# Fitting a nanobody to the sheet of acylphosphatase

The surface this nanobody covered was a stretch of β-sheet and an adjoining loop on an animal acylphosphatase. It mixed acidic and basic side chains with an exposed phenylalanine and a methionine.

Target sequence: MAAARRIGGGIAKELISVDFEVFGRVQGVFFRKYTKKKATELNLVGWVKNTDMNTVVGQVQGEKSNISTMKQWLKHTGSKRSHIDRCEFKNENKITSLTFASFDIVK

Starting nanobody: QVQLQESGGGLVQAGGSLRLSCATSTHLSNLYRVAWFRQAPGKEREFVAVLLLSDGYTDYANSVKNRFTISRDNAKNTVYLQMNSLKPEDTAVYYCAAELKGTSFGEGLRLKNWGQGTQVTVSS

Predicted complex (target, then binder):
């Protein structure tokens, strides 16, 4: 009873949705594949794709601390052979439920 | 919602230079990015260069790196593509395209504001 009230009525974690675009040498270097792998490891859902402007775009949703870890990976790490010039984030919002079942590479 | 007009194309000998202009109907400060694409006969349209208007970040297709430079003139609401050391394989119709600030990445994945194109022909 008291523990349930202290957890705020059953909400165990804050969910975040954020869009991203990654610039640099990020196509043809398995960036999307590693993004999917990293997001899945962090229990995040969403999607990622290549653009026709040499960038990678996507959306990621999940628990706030894991989203923060994912953002750092997208800004500074990426796949082994990639080189990240910059990463832009948009539409960062709290959400009440996930809108994807998994993290997928899309066309 | 934004109108774009390319100019500056023409016939040039290999090794020559051209500067293309992309005049926009809005202040450049209203745009997130402007990009150049090109399409040769029988080929798919391909990326050439992009400029982010907030801080001037640029990127180029590998085939044009160190030969082409994208730039801007805010007073004229115009973005340029300086094309140096031109080769016959640069022959194409060149298009500029723009993305307004405030669009979501989902909508911005397809640049919806395109110019009509300008022909560049490089003779050997």
């Amino acid at each position: 009873m008291a523990a349930a009230r202290r957890i705020g009525g059953g909400i165990a974690k804050e969910l975040i949705s954020v869009d991203f675009e990654v610039f640099g040498r990020v196509q043809g270097v398995f960036f999307r594949k590693y993004t999917k792998k990293k997001a899945t490891e962090l229990n995040l859902v969403g999607w990622v794709k290549n653009t026709d402007m040499n960038t990678v775009v996507g959306q990621v949703q999940g628990e706030k601390s894991n989203i923060s870890t994912m953002k750092q990976w997208l800004k500074h790490t990426g796949s082994k052979r990639s080189h990240i010039d910059r990463c832009e984030f948009k539409n960062e919002n709290k959400i009440t439920s996930l809108t994807f079942a998994s993290f997928d590479i899309v066309k | 919602q934004v109108q774009l007009q390319e100019s500056g194309g023409g016939l040039v000998q290999a090794g020559g230079s051209l500067r293309l202009s992309c005049a926009t109907s809005t202040h450049l400060s209203n745009l997130y990015r402007v990009a150049w694409f090109r399409q040769a006969p029988g080929k798919e349209r391909e990326f050439v260069a992009v400029l982010l208007l907030s801080d001037g970040y640029t990127d180029y297709a590998n085939s044009v790196k160190n030969r082409f430079t994208i730039s801007r003139d805010n007073a004229k609401n115009t973005v340029y593509l300086q094309m140096n050391s031109l080769k016959p394989e640069d022959t194409a119709v060149y298009y500029c395209a723009a993305e307004l600030k405030g669009t979501s990445f989902g909508e911005g994945l397809r640049l919806k504001n395109w110019g009509q194109g300008t022909q560049v022909t490089v003779s050997s």

All structures and binding effects here were computed rather than measured, and may be mistaken. Residues are numbered sequentially along each chain, not by an antibody scheme. Every substitution was made in the binder, and each step was built on and compared with the running best.

## Contacts across the three binding loops

The first step, L52W, replaced a CDR2 leucine that lay against the target's F23 and R86. It scored far below the starting design. No reliable binding arrangement emerged, perhaps because the indole was too bulky for the space.

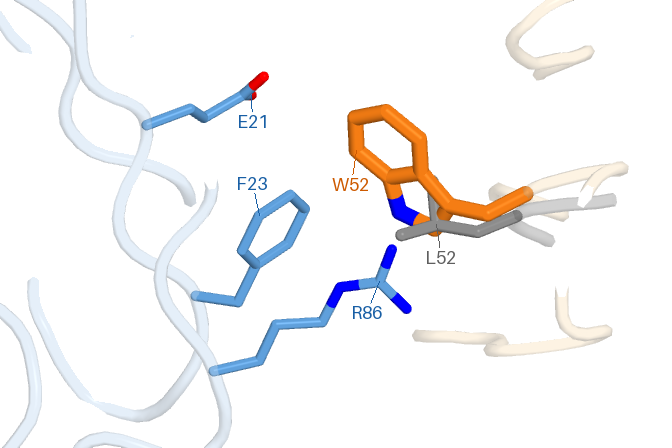
L52W beside target E21, F23 and R86, with the old side chain gray, the new one orange and target residues blue. Each close-up shows one of several predicted models, with close polar atoms joined by dashes; the text follows the consensus of the predictions, so the two can differ.

Next came F105N and L111F in CDR3. The phenylalanine had spread over target D19, F20, E21, E88 and K90, while the leucine met target M53. The predicted loss was large, and the model could not place the binder with confidence. Losing a broad aromatic contact was a plausible cause, though crowding at position 111 could have contributed.

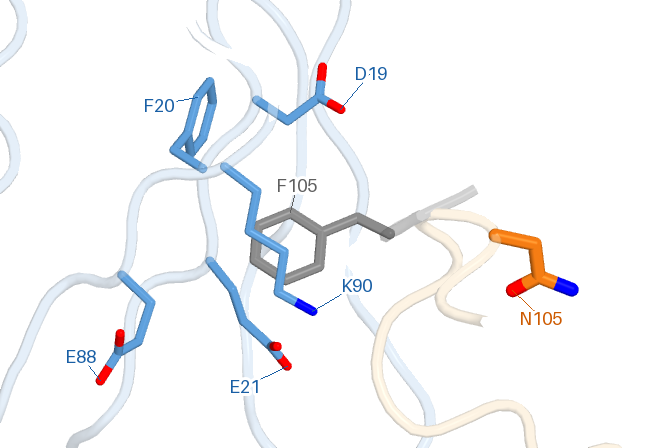
F105N, laid onto the earlier pose, with target D19, F20, E21, E88 and K90.

R33G and L109V shortened two side chains. CDR1's R33 had formed a salt bridge with target E21 and leaned on target M53, and CDR3's L109 had touched target V57. The modelled interaction got much weaker, with no dependable pose. Either truncation could have removed needed support.

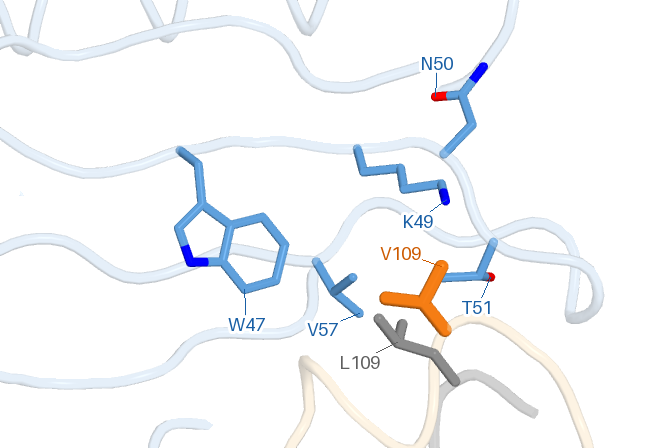
L109V near target W47, K49, N50, T51 and V57.

## CDR2 and the strand around target R86

D55A removed an aspartate that formed a salt bridge with target R86. This was predicted to improve binding, and it became the running best. Alanine only grazed R86, binder L52 also left that arginine, and binder Y32 settled against target K90. An exposed salt bridge may not repay the cost of shedding water, although the contacts alone did not explain the gain.

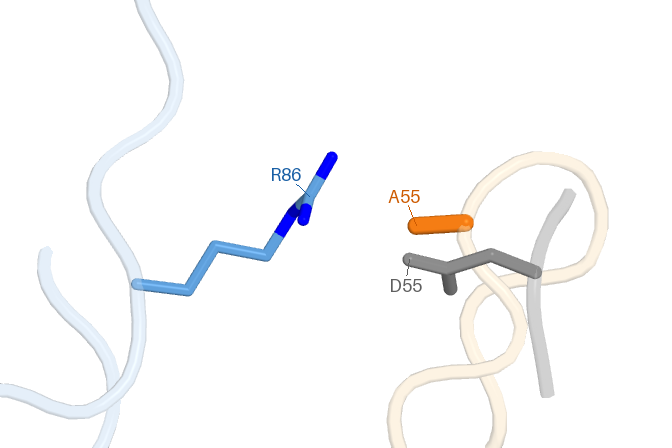
D55A next to target R86.

Y57W enlarged a tyrosine that rested on target F23, D85 and R86 and hydrogen-bonded to D85. It scored below the running best. Tryptophan kept the F23 and D85 contacts, including the hydrogen bond, but traded R86 for target T55. The larger ring probably fitted less well, despite new contacts from binder A55 and D59.

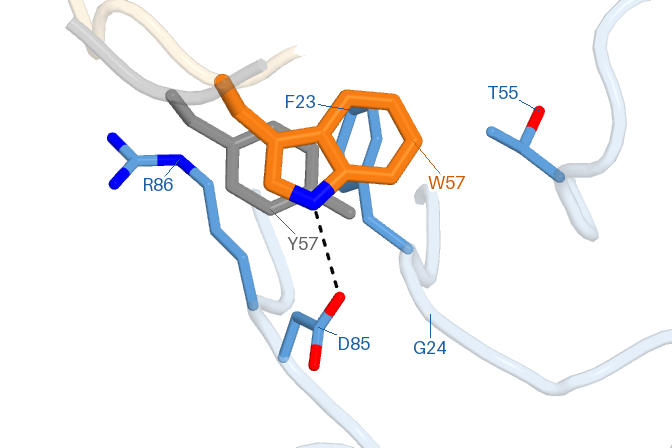
Y57W among target F23, G24, T55, D85 and R86.

## The rim near target K90 and N91

T103Y and R110T changed two CDR3 residues that only brushed target K90 and M53, respectively. Predicted binding stayed about level, and neither was kept. The tyrosine lay against target K90 and N91, while the threonine made no lasting contact. Added contact at the rim did not necessarily mean a better fit.

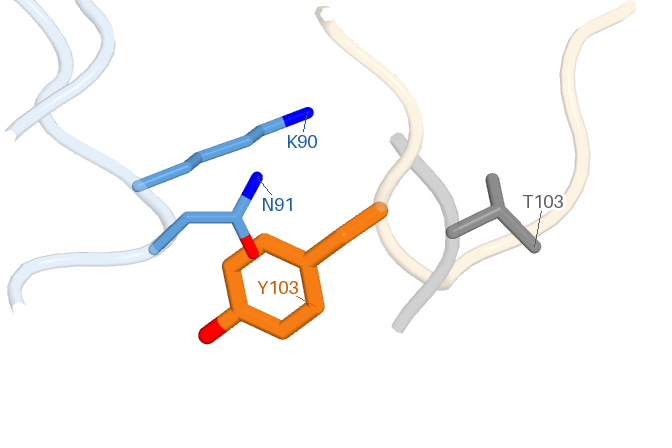
T103Y with target K90 and N91.

S104N altered a CDR3 serine that skimmed target N91. The design scored about the same and was set aside. Asparagine made equally light contact, suggesting that either small polar group suited this spot.

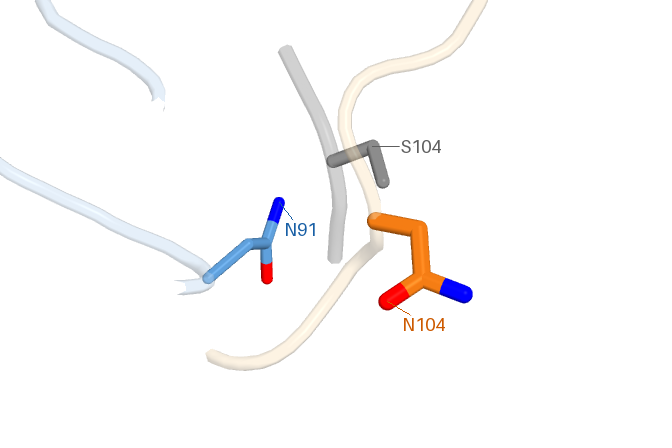
S104N beside target N91.

Y32N replaced the CDR1 tyrosine resting on target K90, alongside E107R at a CDR3 position with no persistent contact. The modelled interaction was essentially unchanged, so the running best stood. N32 barely reached K90, R107 glanced off target W47, K49, F100 and V106, and binder L109 picked up target M53. Small gains and losses may have cancelled.

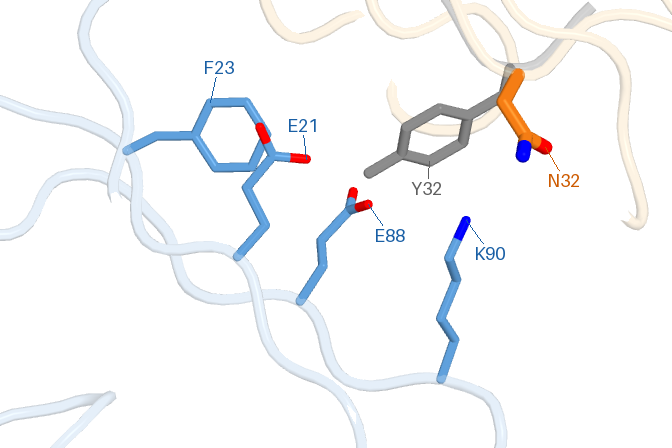
Y32N near target E21, F23, E88 and K90.

## Around target E21 and F23

R33I put a branched hydrocarbon in place of the arginine that paired with target E21 and touched target M53. The result was a predicted loss. Isoleucine met target F23 and M53, and binder Y32 hydrogen-bonded to E21, but the salt bridge was gone. Extra nonpolar contact apparently could not replace that charge pairing.

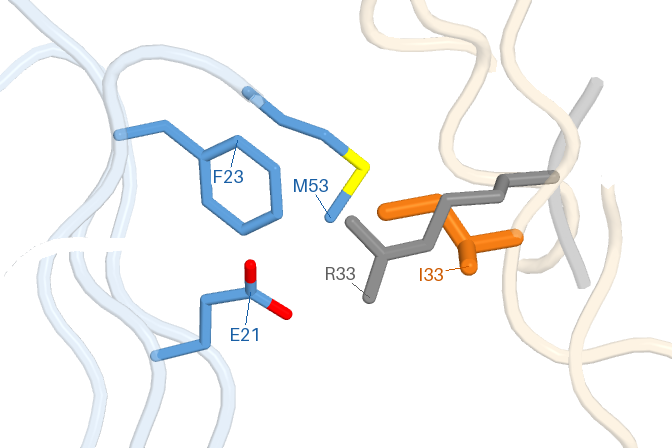
R33I with target E21, F23 and M53.

L52E and Y57A changed two CDR2 residues that covered target F23, the tyrosine also engaging target D85 and R86. The pair scored far below the running best and gave no trustworthy pose. Removing a ring and placing an acid beside F23 could each have been costly.

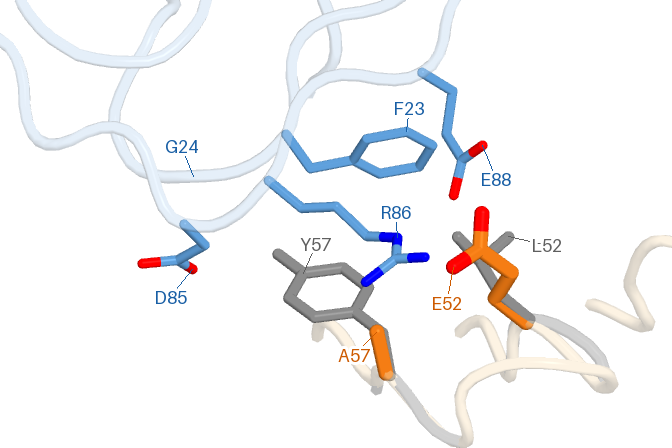
L52E and Y57A, laid onto the earlier pose, near target F23, G24, D85, R86 and E88.

## From target R86 across to D52

A55S came with K112R. The alanine had lightly touched target R86, and the CDR3 lysine had no stable partner. Together they were predicted to improve binding, and both were carried forward. S55 brushed target R86 and E88, while R112 formed a salt bridge with target D52. Binder L52 gained target E88 and L109 gained target T51, although several contacts lapsed, including Y57's hydrogen bond. The new charge pair was an appealing explanation, but neither substitution was tested alone.

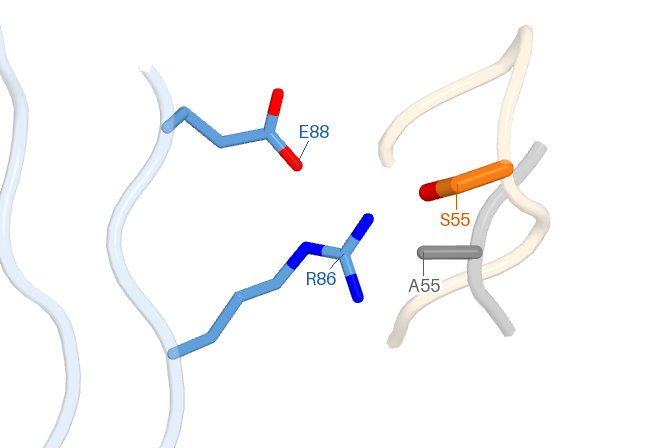
A55S beside target R86 and E88.

V50L lengthened a CDR2 valine that made no consistent contact. The modelled interaction got stronger, and this became the running best. Leucine reached target F23, binder Y57 regained its hydrogen bond to target D85, and binder Y32 formed one to target E21. The extra carbon probably filled a nonpolar gap and helped seat the neighbouring residues.

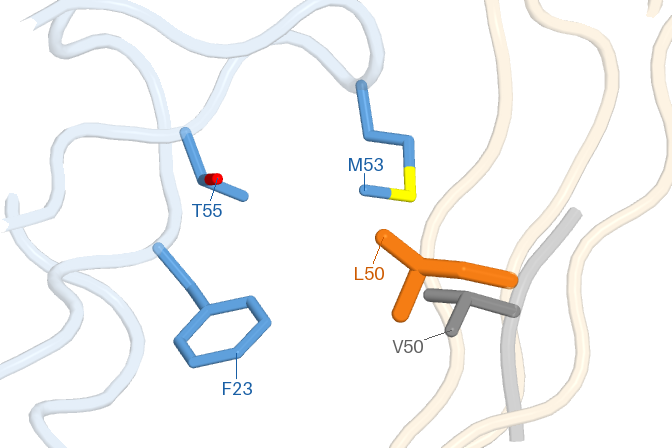
V50L near target F23, M53 and T55.

## CDR3 and CDR2 across the sheet

F105S took away the ring that by now spanned target D19, F20, E21, V57, E88 and K90. It was predicted to impair binding. Serine only skimmed D19 and K90, and binder T103 lost its backbone hydrogen bond to K90. The ring likely both covered the sheet and steadied its own loop.

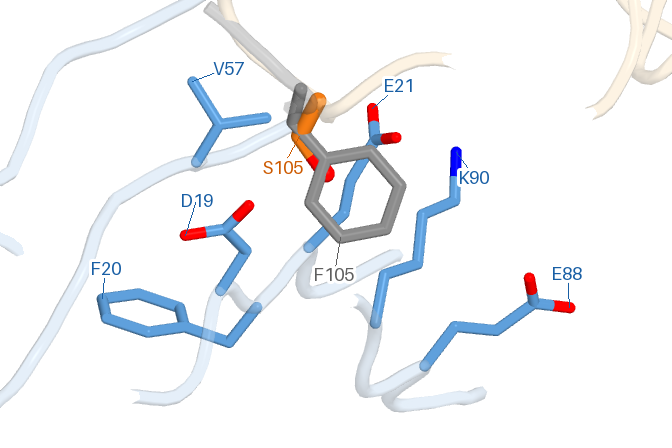
F105S with target D19, F20, E21, V57, E88 and K90.

Y57M put a flexible chain where tyrosine touched target F23, D85 and R86. A large predicted loss followed. Methionine kept F23 and R86 but lost D85 and its hydrogen bond, while binder L52 slipped off F23. Nonpolar bulk alone seemed insufficient here.

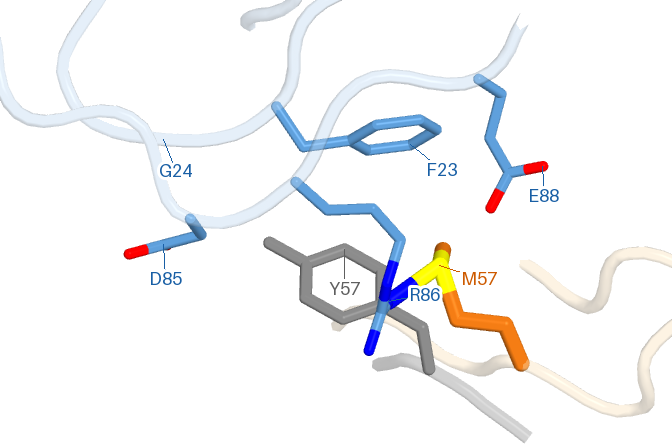
Y57M among target F23, G24, D85, R86 and E88.

L109S made a small polar residue of the leucine lying on target T51. This scored below the running best. Serine scarcely reached target M53, and both the binder R112 salt bridge and the Y32 hydrogen bond disappeared. Leucine may have braced CDR3 in a position that allowed those contacts.

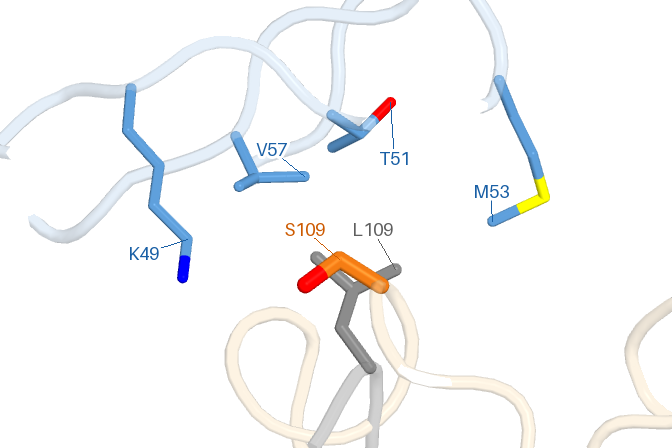
L109S near target K49, T51, M53 and V57.

A35Q replaced a CDR1 alanine that just reached target M53, while Y57K replaced the tyrosine on target F23, D85 and R86. The modelled interaction got far weaker, and the binder shifted. Q35 pressed on M53, and K57 paired with target E88 but sat close to the like-charged R86. Repulsion and the missing ring may have mattered, though glutamine's share could not be separated.

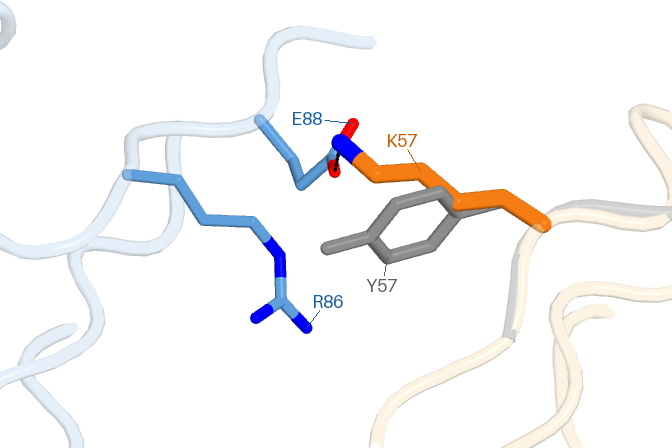
Y57K with target R86 and E88, the old binder laid onto the new pose.

## What this surface wants

The best design overall carried V50L, D55S and K112R. It scored far above the start, with a confidently modelled interface.

Final nanobody: QVQLQESGGGLVQAGGSLRLSCATSTHLSNLYRVAWFRQAPGKEREFVALLLLSSGYTDYANSVKNRFTISRDNAKNTVYLQMNSLKPEDTAVYYCAAELKGTSFGEGLRLRNWGQGTQVTVSS

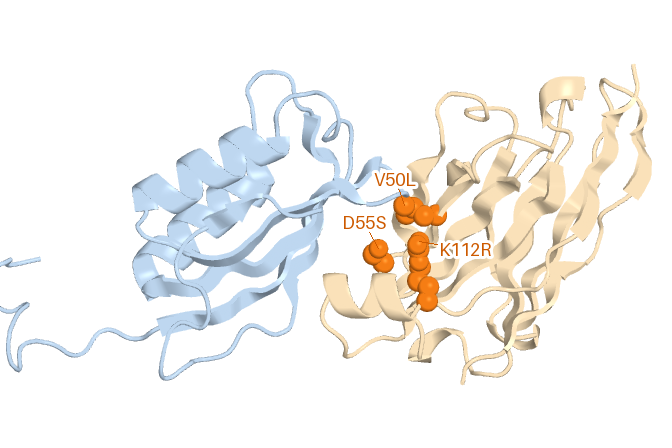
The final complex, with the target pale blue, the binder pale orange and side chains that differ from the start as orange spheres.

The predictions favor covering target F23 with leucines at binder positions 50 and 52 and a tyrosine at 57, whose ring and hydrogen bond also serve target D85. They favor phenylalanine at 105 across the sheet and leucine at 109 against target T51. Binder framework residues F37 and F47 met target M53, but were never varied.

For charge, the predictions favor arginine at 33 facing target E21 and, less certainly, arginine at 112 facing target D52. Position 55 did better small and neutral than acidic, even beside target R86. Rim substitutions at 103 and 104 brought no evident benefit.

The changes to avoid, on these predictions, are tryptophan at 52, any of the tested replacements for tyrosine at 57, small polar residues at 105 or 109, and loss of the positive charge at 33.